Nanobody substitutions against a DUF1878 domain-containing protein

The nanobody covers a mixed surface on its target, a DUF1878 domain-containing protein from Bacillales. An acidic helix face lies beside a patch of aromatic and aliphatic side chains, with lysines and polar loop residues around the rim.

Target sequence, possibly one domain of the protein: MNEYKVLWQRIHLLEYHQKLFVKLLNNPKLEFYKLVIENGLNEQETEKFFDLCDKLSMKLEEQKAEGYVYFHPLFEQLSAALPANLKMEEVIRACLLQNLYKPLFLEFEKYL

Starting nanobody: DVQLVESGGGLVQPGGSLRLSCAASGFTSSLKIMSWFRQAPGKEREFIGAIRPSTGATYYADSEKGRFTISRDNSKNTLYLQMNSLRPEDTAVYYCAAAPWLVLVDDDVYDYWGQGTLVTVSS

This is the structural model for those sequences.
Amino acid sequence: MNEYKVLWQRIHLLEYHQKLFVKLLNNPKLEFYKLVIENGLNEQETEKFFDLCDKLSMKLEEQKAEGYVYFHPLFEQLSAALPANLKMEEVIRACLLQNLYKPLFLEFEKYL
Amino acid sequence: DVQLVESGGGLVQPGGSLRLSCAASGFTSSLKIMSWFRQAPGKEREFIGAIRPSTGATYYADSEKGRFTISRDNSKNTLYLQMNSLRPEDTAVYYCAAAPWLVLVDDDVYDYWGQGTLVTVSS
Repeated sequence: MNEYKVLWQRIHLLEYHQKLFVKLLNNPKLEFYKLVIENGLNEQETEKFFDLCDKLSMKLEEQKAEGYVYFHPLFEQLSAALPANLKMEEVIRACLLQNLYKPLFLEFEKYL
Repeated sequence: DVQLVESGGGLVQPGGSLRLSCAASGFTSSLKIMSWFRQAPGKEREFIGAIRPSTGATYYADSEKGRFTISRDNSKNTLYLQMNSLRPEDTAVYYCAAAPWLVLVDDDVYDYWGQGTLVTVSS
């Protein structure tokens, strides 16, 4: 049997079990990490996402204090930085359910 | 592993101020969030706020906006809670918590907890 075929079969089994495990978690407190697992994000990608959310949250508060009422450019900045298999709709929902960056994602929800 | 030790609790009069400390030791570079909780007698533990060590970003419970400030001394791995305009309702055991993953309000997903420090607000 081809060694690559055996490895691929094992990867598929792990992916199937990972999906089942995520479904068994059924915990709104972990909705963002459920999304991380389902989309195969590694730790570095996840940390970059949090760093960007921190930065955008600061920009949002600064712009609100300066009188801005339109934040679509910040939304686009986050959207452009997401991995290709991850959509803003899913990110916004998961972060709001896990209570992560609530002021930021309540604002971004308006641009869906 | 990580150990957390709170200090600075005590008796304070209404309207007073108090600064709590949480000293972190061990493998603290793994921590993604550090937080303050409190538990008044007979009540559930409640989230006060959190700080992300890597960026200094802070998060506060909606109900705690304005009176409490969270800060951190990176050189000492120490988390602070500055409490101003204290009221008898603030009487509680105050806990420091930390996790190697970003979590906020939900106490049951934090990995490390201190022993707590008692704050009593009364005349």

Residues are numbered sequentially along each chain, without an antibody numbering scheme. At the start, the binder's CDR2 faces the acidic target residues E47, D51 and D54, while its CDR3 lies across target Y33, F50 and the loop from N99 to Y101. All structures and all changes in binding described here are computational predictions, and none has been checked by experiment. Each design makes one substitution in the best design so far and is compared with it.

1. D106P replaces a CDR3 aspartate that rests against target K29. The substitution is predicted to be harmful. The variant cannot be placed reliably on the target, so its contacts are unknown. Proline removes a negative charge beside a lysine and restricts the loop backbone, and either effect could be responsible.

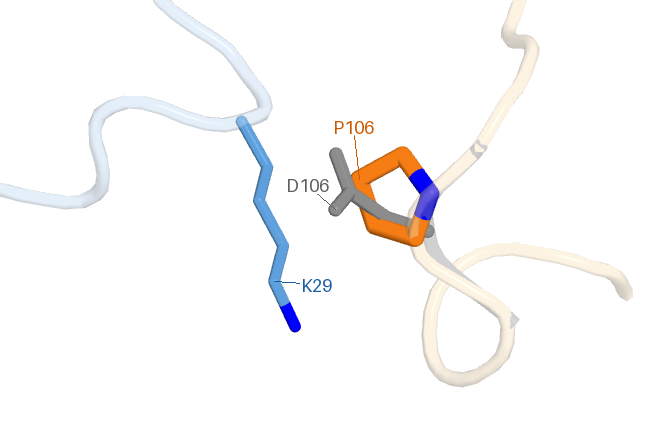
D106P beside target K29, overlaid on the earlier design's pose, with the old side chain gray, the new one orange and target residues blue. Throughout, dashed lines are the polar contacts of just the one model drawn; a bond that most other predictions lack is treated as absent in the text.

2. T55H changes a CDR2 threonine that touches target D54 and hydrogen bonds to it. Predicted binding is essentially unchanged. Histidine keeps the hydrogen bond, although binder R52 loses its contacts with target F50. A hydrogen bond donor of either shape seems acceptable here, and T55 stays.

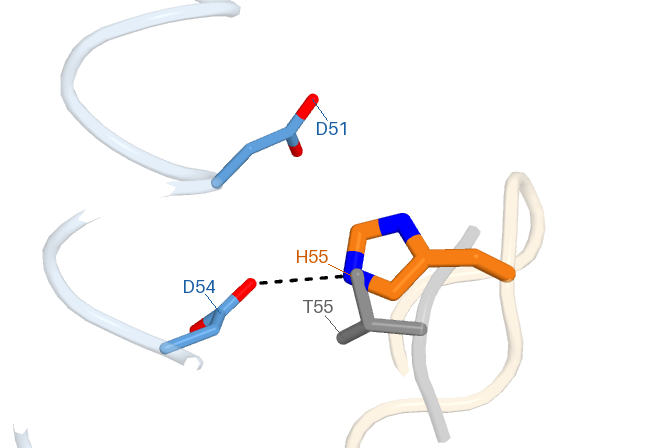
T55H with target D51 and D54.

3. W101V puts a small branched side chain in place of a CDR3 tryptophan lying against target Y33. This is computed to be favorable, and it becomes the best design so far. Valine touches both Y33 and K23 of the target, and binder V109 gains contact with target L30, though binder K32, R52 and T55 each give up a polar interaction. Less bulk may let CDR3 settle closer to the surface.

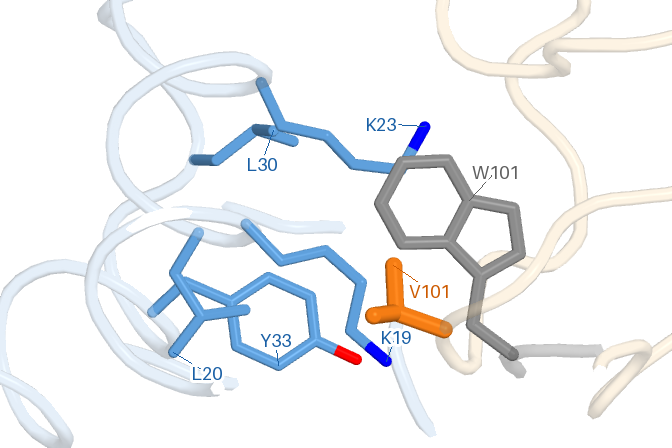
W101V among target K19, L20, K23, L30 and Y33.

4. L104S exchanges a CDR3 leucine, in contact with target L100, for a small polar residue. The change is predicted to be harmful. Serine hydrogen bonds to the backbone of target Q98 and touches N99, but leaves L100, and binder D106 loses a hydrogen bond to target N99. The new polar contact probably cannot repay the lost hydrophobic packing.

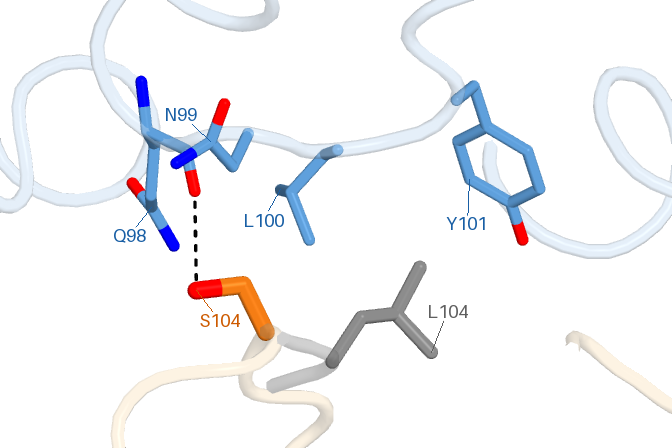
L104S next to target Q98, N99, L100 and Y101.

5. V109L lengthens a CDR3 valine that sits against target N27 and L30 and hydrogen bonds through its backbone to target K23. The computed effect is neutral. Leucine keeps L30 and reaches target K29, while the N27 contact and the backbone bond disappear. This looks like an even trade, and valine is retained.

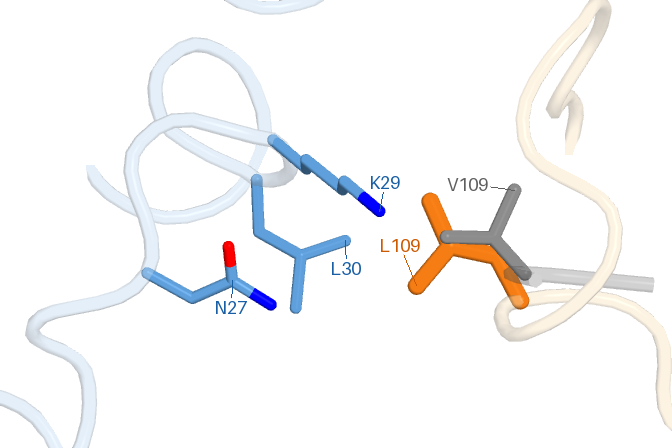
V109L with target N27, K29 and L30.

6. R52N replaces the CDR2 arginine that forms salt bridges with target E47, D51 and D54 and leans on F50. It is computed to be strongly unfavorable. No dependable binding arrangement emerges. Asparagine is short and neutral, so it presumably can neither span the acidic cluster nor offset its charge.

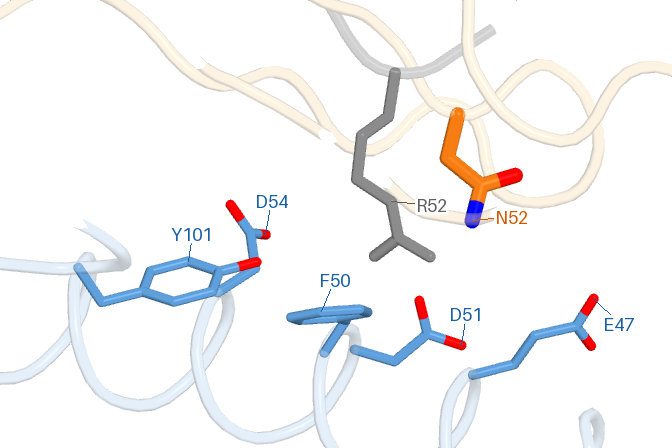
R52N facing target E47, F50, D51, D54 and Y101.

7. V109W brings a large aromatic ring to the CDR3 position where valine meets target K23, N27 and L30. The substitution is predicted to be harmful, and the modelled complex is too uncertain to read contacts from. Since leucine is tolerated, the likely limit is size, with tryptophan too bulky to fit beside this target loop.

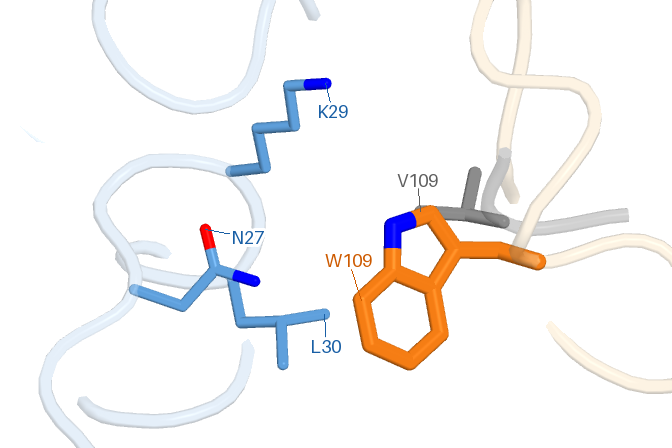
V109W near target N27, K29 and L30.

8. L104D places a negative charge where the binder's leucine meets target L100. The result is computed to be unfavorable. Aspartate touches target N99 instead, while binder V105 and D106 lose their contacts with that residue. CDR2 gains hydrogen bonds to the acidic helix, apparently without making up the difference. As with serine, the inference is that position 104 needs a nonpolar surface.

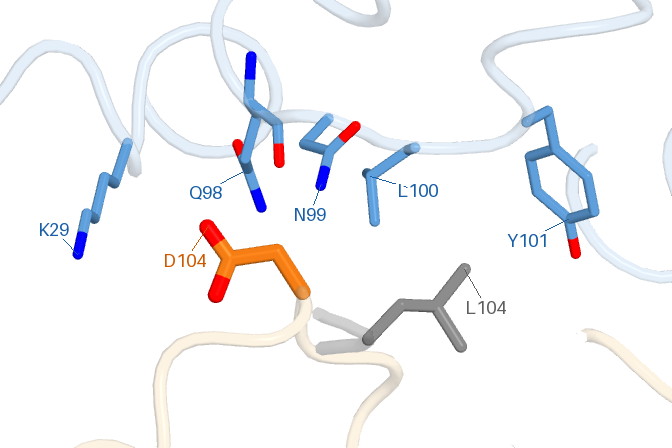
L104D with target K29, Q98, N99, L100 and Y101.

9. T55D alters a CDR2 threonine that, in the best design so far, only grazes target D51 and D54. It is predicted to be very harmful, leaving the binder without a credible placement. Repulsion between the new carboxylate and the two target aspartates is the probable cause, which also fits the tolerance of histidine. Even a lightly engaged position can be sensitive to charge.

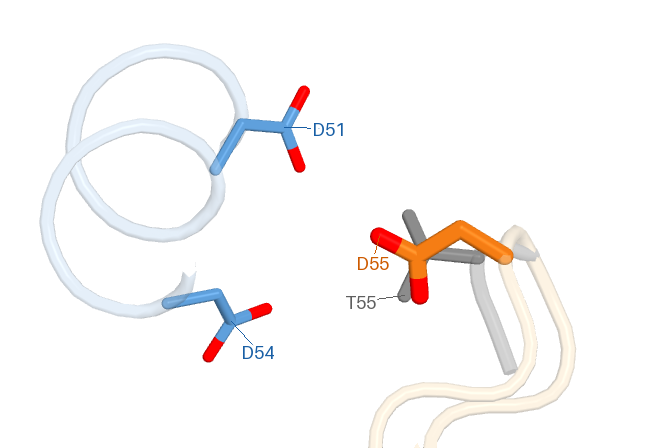
T55D overlaid on the earlier design's pose, beside target D51 and D54.

10. D111S removes a CDR3 carboxylate that forms a salt bridge with target K23. This is predicted to be harmless, though it brings no gain. Serine makes no lasting contact with the target. In this background the salt bridge may be worth little more than the cost of taking its charges out of water. D111 is kept.

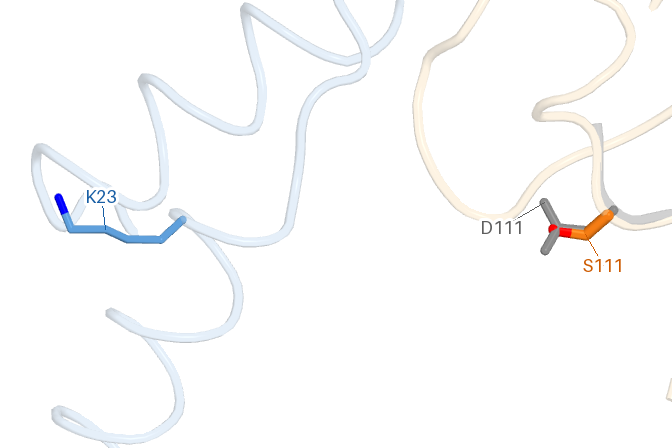
D111S with target K23.

11. R52H sets a histidine where the binder's arginine engages target E47, F50, D51 and D54. The substitution is computed to be strongly unfavorable, and no trustworthy complex results. Histidine is shorter than arginine and mostly uncharged at neutral pH. Together with R52N, this suggests that hydrogen bonding ability alone cannot replace reach and positive charge.

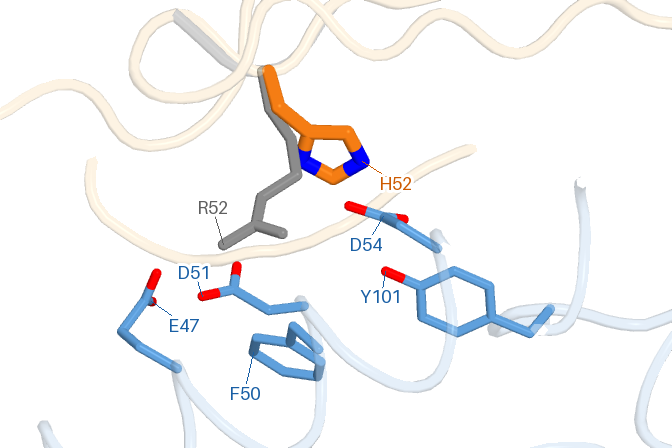
R52H overlaid on the earlier design's pose, with target E47, F50, D51, D54 and Y101.

12. K32A trims a CDR1 lysine that currently pairs with target E43. Computed binding stays about level. Alanine has no consistent partner on the target, so the salt bridge seems dispensable, perhaps because it lies at the edge of the acidic surface where water competes for it. With nothing gained, K32 remains.

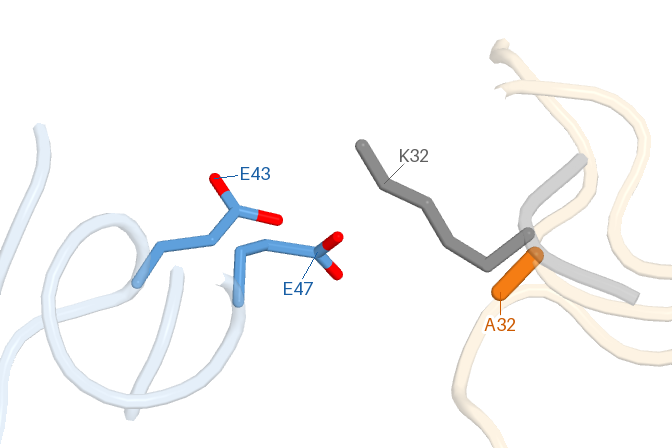
K32A near target E43 and E47.

13. L104F swaps the CDR3 leucine on target L100 for an aromatic residue. The change is predicted to be very helpful, making W101V+L104F the best design so far. Phenylalanine covers target Y101 as well as L100. Binder R52 and T55 add contacts with the acidic helix, while binder Y59 loses its hydrogen bond to target Y101. The broader ring probably buries more of the hydrophobic patch that serine and aspartate fail to cover.

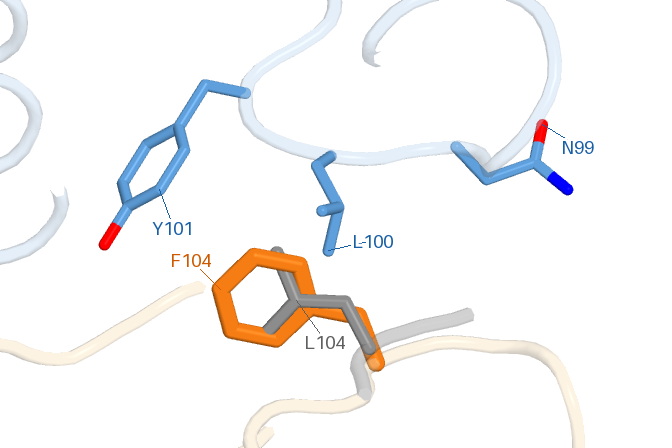
L104F against target N99, L100 and Y101.

14. Y59E replaces a CDR2 tyrosine that hydrogen bonds to target D54 and lies against target Y101. The substitution is predicted to be harmless, with no advantage, and is not carried forward. Glutamate finds no stable contact, and binder R52 loses some of its contact with target F50 and D54. The contacts do not explain why these losses cost so little.

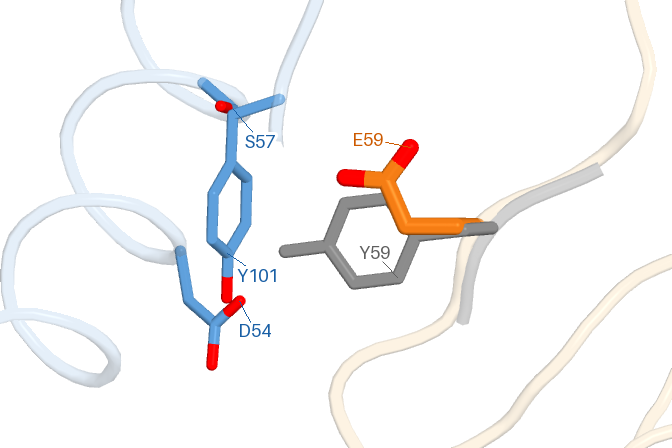
Y59E with target D54, S57 and Y101.

15. S29F enlarges a CDR1 serine that has no persistent contact with the target. It is computed to be strongly unfavorable, and the binder's position on the target becomes uncertain. No interface contact accounts for this. One possibility is that the ring disturbs the shape of CDR1 or its packing against neighboring loops.

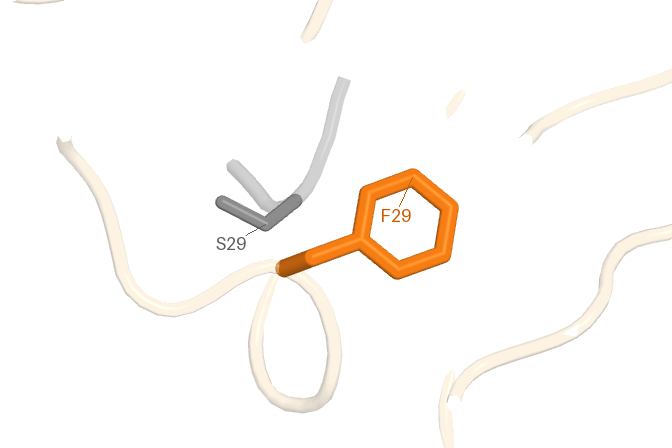
S29F, with no target residue near enough to be drawn.

16. L102Y changes a CDR3 leucine that nestles among target F50, L100 and Y101, with a backbone hydrogen bond to target Y33. This design is predicted to be very harmful to binding, and it yields no reliable model of the complex. The space between these target residues is probably too tight for a long, rigid ring with a polar tip.

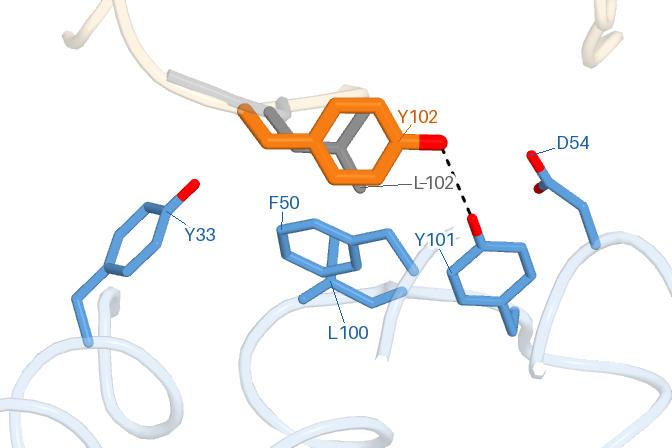
L102Y among target Y33, F50, D54, L100 and Y101.

17. L102V shortens the same binder leucine, which contacts target Y33, F50, L100 and Y101. The substitution is computed to be favorable and joins the best design so far. Valine keeps the backbone bond to Y33 and the packing with F50, but no longer reaches L100 or Y101. Binder R52 leaves target F50 and hydrogen bonds to target Y101, while binder S54 and T55 gain contacts with target D51. A smaller residue may give CDR2 room to fit better, consistent with crowding by tyrosine.

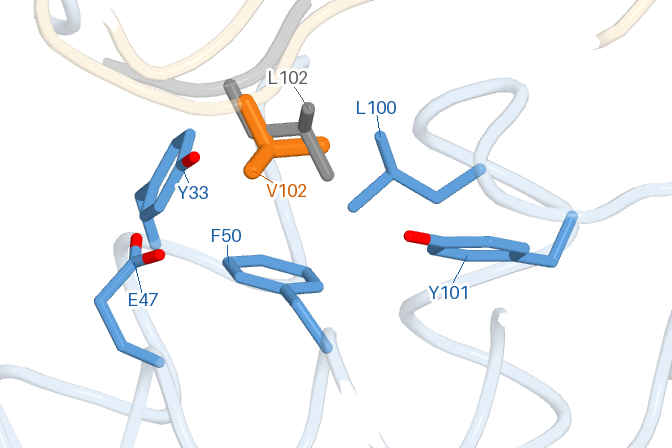
L102V with target Y33, E47, F50, L100 and Y101.

18. D111T puts threonine in place of the CDR3 aspartate paired with target K23. It is predicted to be very harmful. Threonine holds no steady contact, binder V101 loses target K23, and binder R52 and Y59 lose contacts too, despite new salt bridges elsewhere. Loss of the K23 pairing is not a sufficient explanation, since D111S is tolerated in an earlier background. Threonine's branching may distort the loop, or the pairing may matter more once F104 and V102 are present.

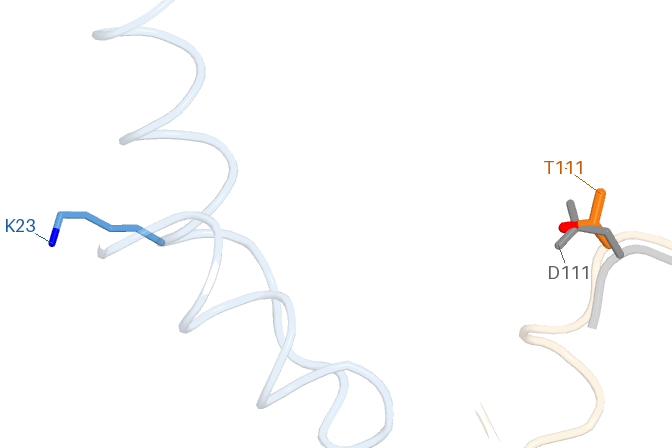
D111T beside target K23.

19. F104V reduces the CDR3 ring spanning target L100 and Y101 to a small aliphatic group. The change is computed to be strongly unfavorable, so phenylalanine stays. Valine only brushes target N99 and L100, and binder R52 and S54 lose their hydrogen bonds to target Y101 and D51, respectively. Hydrophobic character alone seems insufficient here without the size to reach the patch.

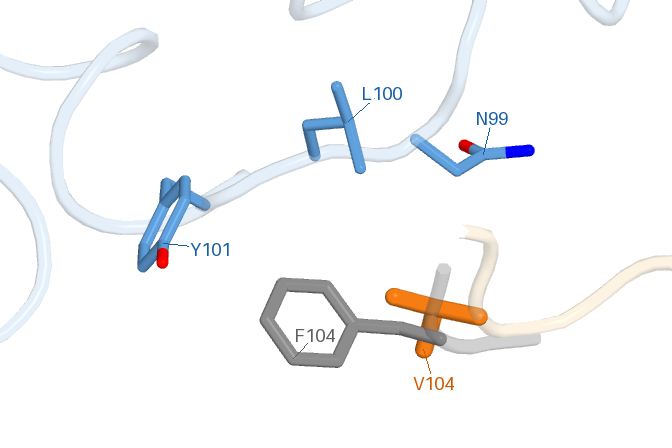
F104V next to target N99, L100 and Y101.

The best design overall is design 17, which carries W101V+L102V+L104F. Its predicted binding is far better than that of the starting nanobody, and its interface is modelled with confidence.

Final sequence: DVQLVESGGGLVQPGGSLRLSCAASGFTSSLKIMSWFRQAPGKEREFIGAIRPSTGATYYADSEKGRFTISRDNSKNTLYLQMNSLRPEDTAVYYCAAAPVVVFVDDDVYDYWGQGTLVTVSS

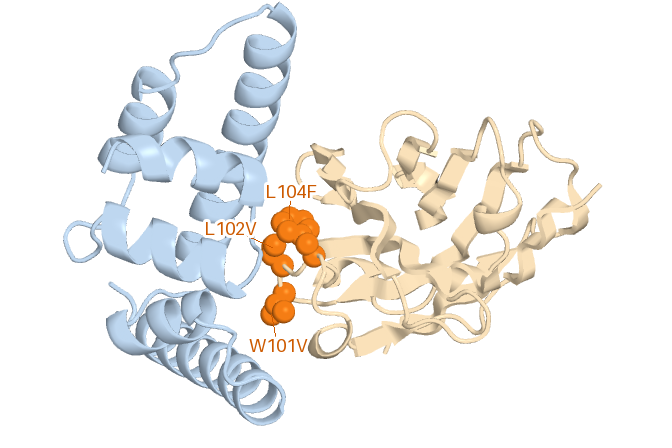
The whole final complex, with the target pale blue, the binder pale orange and the side chains of W101V+L102V+L104F as orange spheres.

The predictions favor a binder that meets the acidic helix with positive charge and hydrogen bond donors. Binder R52 is central, bridging target E47, D51 and D54, and neither asparagine nor histidine can stand in for it. Binder S54 and T55 support it with neutral hydroxyl groups. Histidine is tolerated at position 55, but a negative charge there is best avoided.

On the hydrophobic patch, the predictions favor a different size for different CDR3 positions. Compact valines suit binder positions 101 and 102, against target Y33 and F50, where tryptophan at 101 and tyrosine at 102 fare worse. Position 104 prefers a large nonpolar side chain, with phenylalanine across target L100 and Y101 the best of those tried, and small, polar or acidic residues disfavored. Position 109 accepts valine or leucine beside target L30, but not tryptophan.

Around the edge, binder K32 and Y59 each accept a substitution with little predicted effect. Aspartate is the safest choice at binder position 111, opposite target K23, given the differing results for serine and threonine. The predictions also argue against proline at binder position 106 and phenylalanine at 29, even though neither position has a steady target contact in the final model.